Student: What is the target?

Tutor: It is DNA polymerase III subunit chi from Hyphomicrobiales, possibly just one domain of it.

Student: The target sequence is MADVWFYHLDREPVEDVLPGLLARGLQRGLRMAVQSPSVDRLILLSERLWAYEDVAFLAHGDDTTPMPEAQPIFLTASDANPNASAYRFFIDGAEPANVGNLARVSIMFDGNDPAIVEQARALWKRCKAEGHAISYWKQDEERRWKNQASS

The starting minibinder, 91 residues long, is GTRWRARLKDGTEVIIEFDDRGNAVLEVPSKGIRIPFLLDESKDNVAVLRNREKGITLAITRRSPDRIEVNAILPDGEVKQARPDRDDRNR

Computed backbone of the complex, before any changes:
Amino acid sequence: MADVWFYHLDREPVEDVLPGLLARGLQRGLRMAVQSPSVDRLILLSERLWAYEDVAFLAHGDDTTPMPEAQPIFLTASDANPNASAYRFFIDGAEPANVGNLARVSIMFDGNDPAIVEQARALWKRCKAEGHAISYWKQDEERRWKNQASS
Amino acid sequence: GTRWRARLKDGTEVIIEFDDRGNAVLEVPSKGIRIPFLLDESKDNVAVLRNREKGITLAITRRSPDRIEVNAILPDGEVKQARPDRDDRNR
Repeated sequence: MADVWFYHLDREPVEDVLPGLLARGLQRGLRMAVQSPSVDRLILLSERLWAYEDVAFLAHGDDTTPMPEAQPIFLTASDANPNASAYRFFIDGAEPANVGNLARVSIMFDGNDPAIVEQARALWKRCKAEGHAISYWKQDEERRWKNQASS
Repeated sequence: GTRWRARLKDGTEVIIEFDDRGNAVLEVPSKGIRIPFLLDESKDNVAVLRNREKGITLAITRRSPDRIEVNAILPDGEVKQARPDRDDRNR
């Protein structure tokens, strides 16, 4: 059983939101991964991580980085998990291959795209049927993440 | 050999100088730090260098003639990253 968190993106793009979540995970000593089918998105995110507050503090690698097993944050277009992360973010429509192998699955989806919302709803239904703990998060006017529902 | 320079958040300068064999010396002049590294592996645009006495690994990725990414893996497993600039083009 995993905790499955759905992040409804409607006020900010994922590359403006995700670095802060990753920074908090690093402060907790977590190893994390981010999966996207879009190499361009991963490149954009990597640049934001290099620039986040100061260059040297959001250590990360991607599919082109040597020694990915050492990286606390791993960005990938595949299902690979070389840094043995238990906390995995899925963006741009990526879906987890096996939710049960993870402690936290974070689905970050574009809430302004009806097809993407429907995809997220279908995944929610499957995760609930499989017995995972589900939480839904949305930003308020001050861009704070608020839990809107749990199951 | 090439020479690369990065400036950390606190203003500290870090210099990495590679010799013709791919070995390197990492220097932090303001702190009197000088650490040699021996080339362990090299393939394509990637090199791994090690100081086995201190237990530090440098994983280097060359993105262009003037850009590298350095991942310093410390003995405790912490990774420090930098994108130093090439420092020998103006000399």

Where do they meet?

Tutor: Mostly along the target's loops between D54 and Q71, plus helical E47, W50 and A70, which the binder faces largely with its strands. Structures and effects on binding are all computational judgments of a modelled interface, not measurements.

Student: What do the binder mutations N71L and R83L do?

Tutor: They make a far poorer predicted binder. Binder N71 hydrogen-bonds to target Q71, while R83 forms a salt bridge with target E47 and rests against W50. Leucine can make neither polar link, though the mutant's placement is too uncertain to show new contacts.

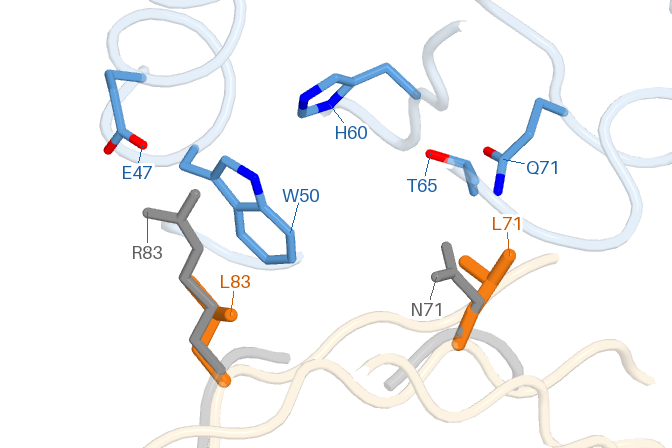
N71L and R83L overlaid on the incumbent's pose near target E47, W50 and Q71, with old side chains gray, new ones orange and target residues blue. Only one of the repeated predictions is pictured each time, with dashes for its possible hydrogen bonds; only those that persist from model to model count as bonds in the text.

Student: And A59D, R63K and R83T?

Tutor: This is also a far poorer predicted binder, with no dependable pose. Aspartate puts charge where binder A59 meets the nonpolar ring of target P66, lysine may miss R63's hydrogen bond to target T64, and threonine cannot form the salt bridge. Any could contribute.

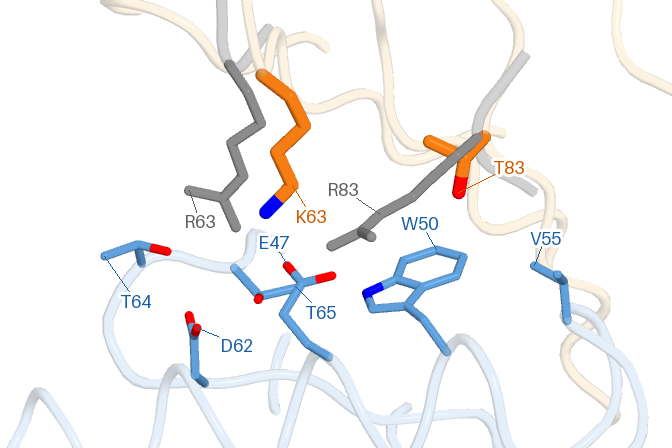
R63K and R83T overlaid on the incumbent's pose near target E47, W50 and T64.

Student: How about A59F with A82E?

Tutor: The pair gives a far poorer predicted binder that cannot be placed reliably. Phenylalanine may be too bulky beside target P66, but glutamate also adds charge where binder A82 grazes target W50.

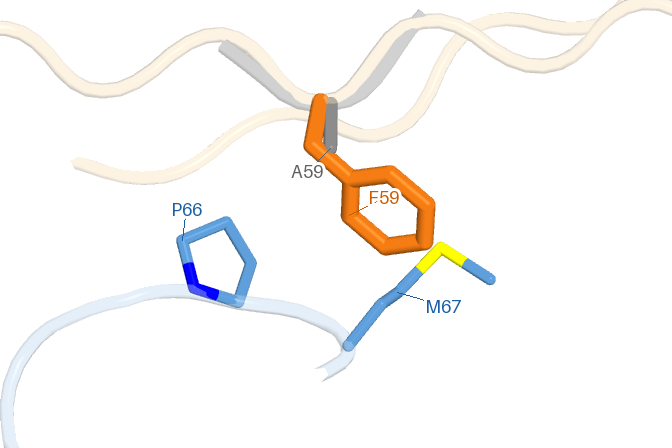
A59F overlaid on the incumbent's pose beside target P66 and M67.

Student: What about A59M, G77V and R83M?

Tutor: Again, a far poorer predicted binder, its position unresolved. Side chains grow at binder A59, against target P66, and at G77, which skims target A70, while R83's charge disappears. Crowding and the missing salt bridge are both plausible causes.

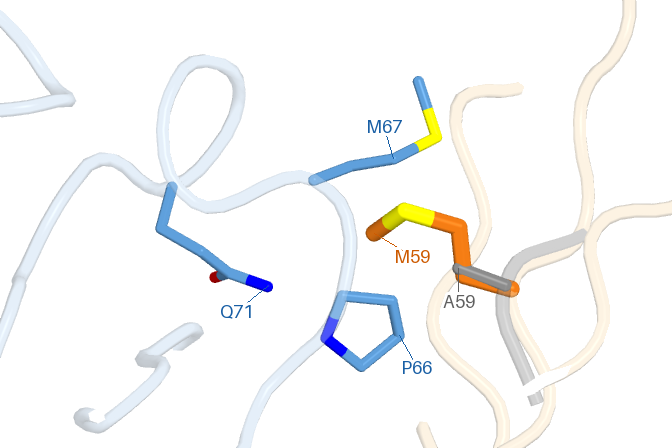
A59M overlaid on the incumbent's pose near target P66, M67 and Q71.

Student: What happens with K9L and R50M?

Tutor: The mutant is a poorer predicted binder, and its pose is doubtful. Binder loop residue K9 pairs with target D54 and leans on F57, whereas R50 only brushes target M67. Both lose their positive charge, so the D54 pairing is a suspect, though untested alone.

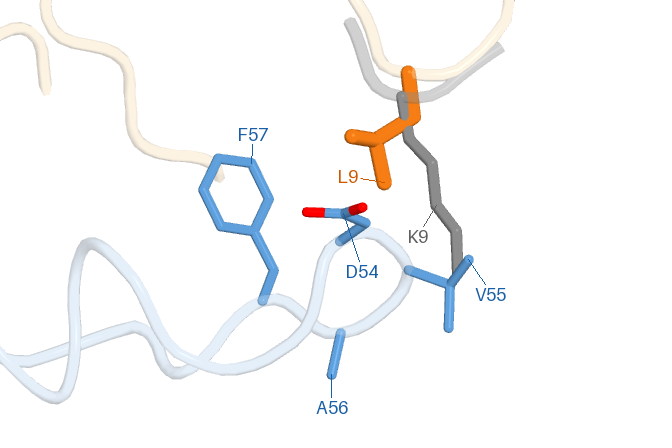
K9L beside target D54, V55 and F57.

Student: And T61Y with R83L?

Tutor: Together they yield a far poorer predicted binder, with no trustworthy arrangement. A large ring replaces binder T61, which hardly reaches target P66, and the bridge to target E47 is again impossible. R83 is a recurring suspect, but always changes in company.

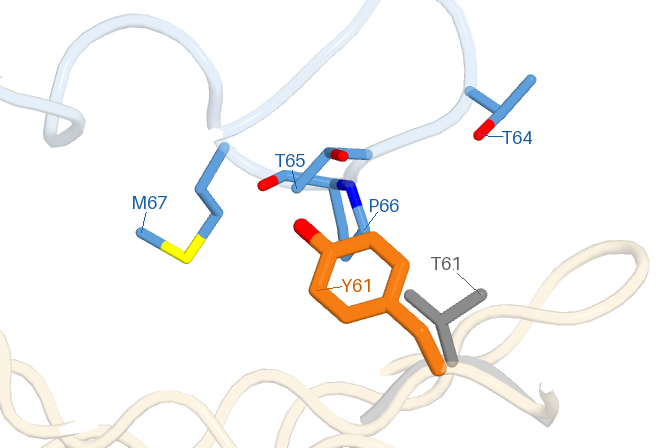
T61Y overlaid on the incumbent's pose near target T65, P66 and M67.

Student: What does V79T do alone?

Tutor: It makes a far poorer predicted binder. Binder V79 nestles against target A59 and A70. Threonine is similar in shape but swaps a methyl for a hydroxyl, so this spot probably needs a nonpolar group. The new contacts remain uncertain.

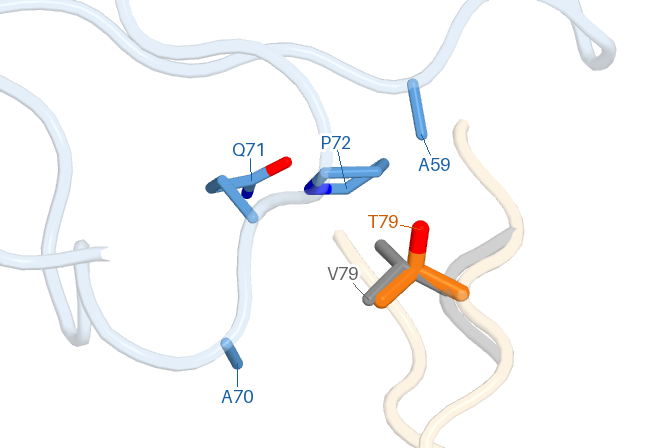
V79T overlaid on the incumbent's pose near target A59, A70 and P72.

Student: And Q81L?

Tutor: That too is a far poorer predicted binder, without a settled pose. Binder Q81 lies against target W50 and A59 and hydrogen-bonds to the backbone of H60. Leucine offers nonpolar surface but no such bond, suggesting that the amide matters.

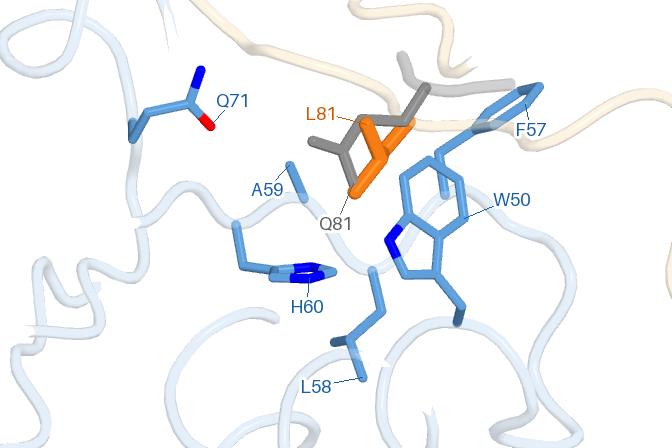
Q81L among target W50, A59 and H60.

Student: What about T2E and V46N?

Tutor: This mutant is a far better predicted binder and becomes the incumbent. Binder N46 keeps valine's contact with target P66 and adds a hydrogen bond to the T64 backbone. Elsewhere, binder A59 gains target M67 and R63 pairs with target D62, while V79 loses target A70. Binder position 2 has no lasting contact either way, so the new amide is the likelier cause, though it is not isolated.

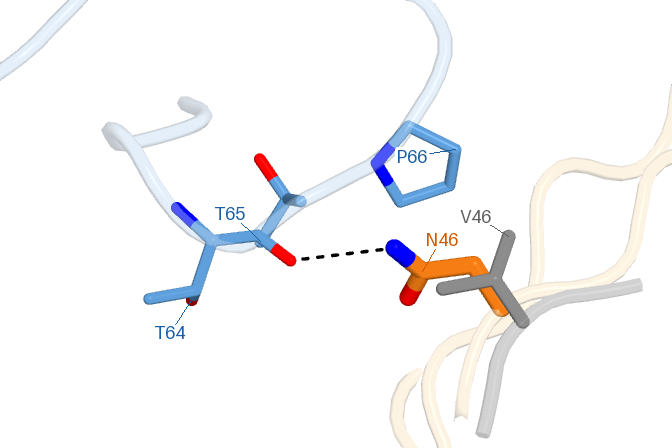
V46N beside target T64, T65 and P66.

Student: How do V48E, E69D and I73M fare on that background?

Tutor: They produce a far poorer predicted binder with an unreliable pose. Binder V48 and I73 both press on target M67, I73 also meets A70, and binder E69 lies against target W50. Charge beside methionine may be costly, but shortening E69 or reshaping I73 could also hurt.

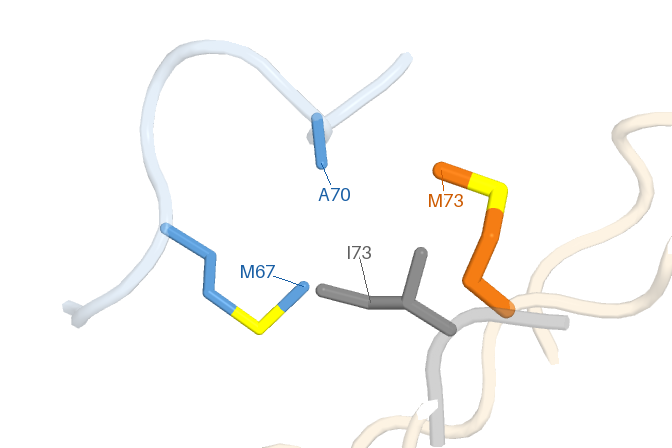
I73M beside target M67 and A70.

Student: And N71Q?

Tutor: It is a better predicted binder and takes over as incumbent. The binder's glutamine still hydrogen-bonds to target Q71 and now also to the H60 backbone, presumably because an extra methylene extends its reach. The gain comes despite binder K9 losing a bond to the target's Y52 backbone.

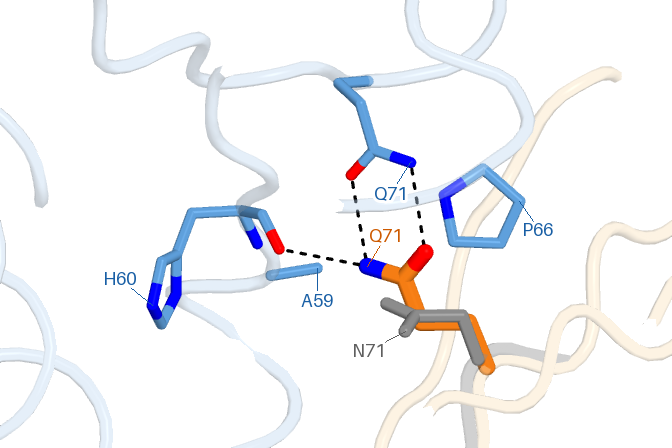
N71Q near target H60 and Q71.

Student: What does R63L do?

Tutor: The result is a far poorer predicted binder. In this incumbent, binder R63 only skirts target D62, T64 and T65. Leucine holds no contact, and binder E69 gains a hydrogen bond to target W50. These changes hardly explain so large a drop, though positive charge near D62 may help.

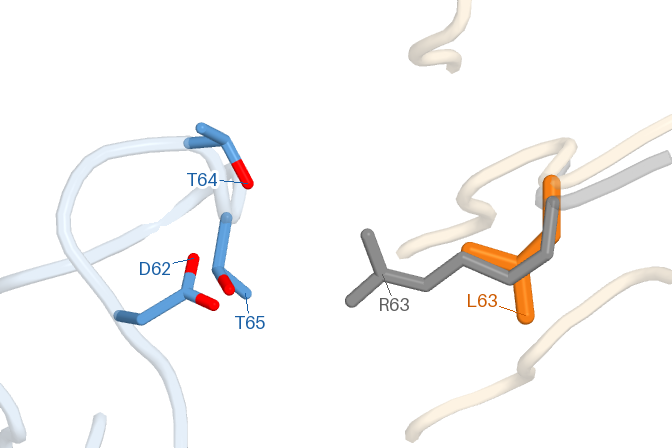
R63L near target D62, T64 and T65.

Student: What about P36V, P65D and K80Y?

Tutor: They give a better predicted binder, the new incumbent. None of these binder positions touches the target consistently, before or after. Binder K9 gains contact with target V55, and N46 with target T65. Subtle reshaping of the binder's strands is possible, but no single mutation can be credited.

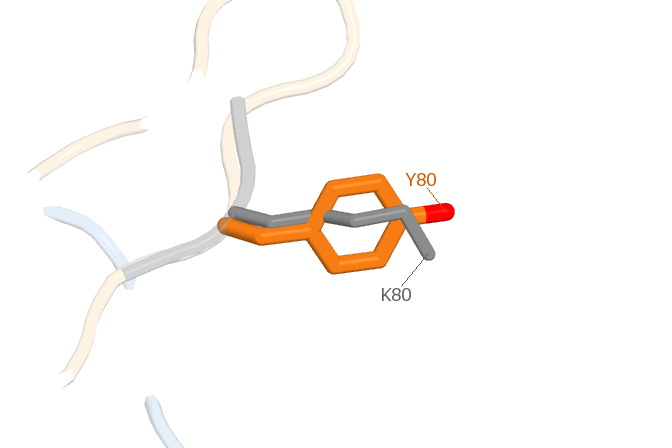
K80Y, with no target residue close enough to draw.

Student: And R63Q, E69D and A82E?

Tutor: This is a poorer predicted binder. Binder Q63 loses arginine's faint contacts, D69 still meets target W50, and E82 brushes target W50 and F57. Binder K9, N46 and A59 let go of target V55, T65 and P66, respectively. All three mutations make the binder more negative, which may suit this acidic site badly.

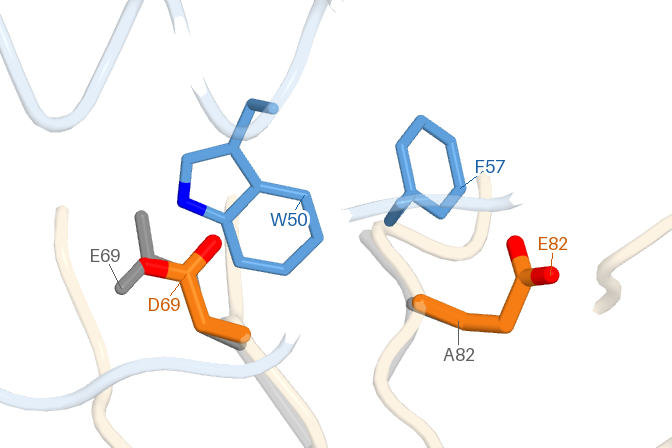
E69D and A82E near target W50 and F57.

Student: How about K9R, I73W and R83H?

Tutor: They make a far poorer predicted binder, too uncertainly placed to read. Arginine enlarges binder K9 beside target V55, tryptophan may crowd target M67 and A70, and histidine is shorter and mostly uncharged, a weak partner for target E47. Their effects cannot be separated.

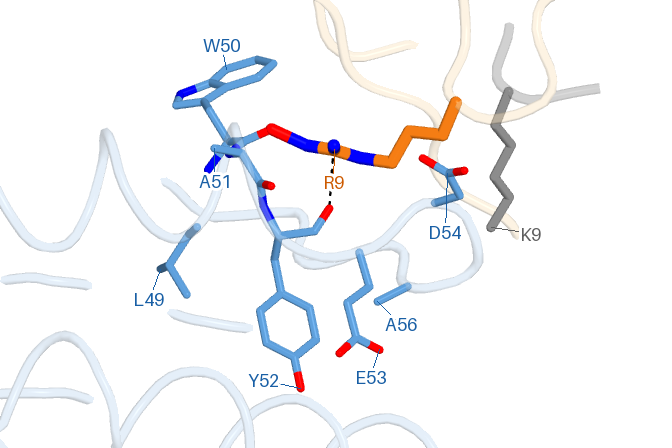
K9R near target Y52, E53 and D54.

Student: Which design is best overall?

Tutor: The one carrying T2E, P36V, V46N, P65D, N71Q and K80Y, a far better predicted binder than the start, with a confidently modelled interface. Its sequence is GERWRARLKDGTEVIIEFDDRGNAVLEVPSKGIRIVFLLDESKDNNAVLRNREKGITLAITRRSDDRIEVQAILPDGEVYQARPDRDDRNR

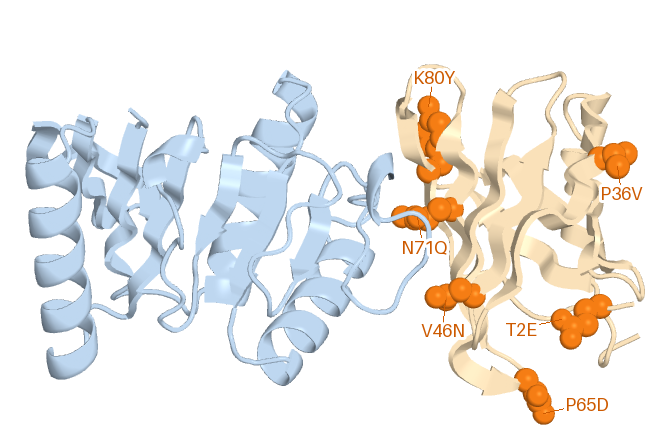
The final complex, with the target pale blue, the binder pale orange and side chains that differ from the start as orange spheres.

Student: So what does this target want?

Tutor: The predictions favor amides that reach its loop backbone: binder Q71 and Q81 at target H60, and probably binder N46 at target T64. They favor nonpolar V79 against target A59 and P72, and arginine at binder position 63, near target D62.

Less certainly, since these change only in combinations, they favor binder V48, A59 and I73 around target P66 and M67, binder E69 and R83 against target W50, with R83 bridging to E47, and binder K9 by target V55. They disfavor a hydroxyl at binder position 79, leucine at 63 or 81, and probably bulk or charge at the snug nonpolar contacts.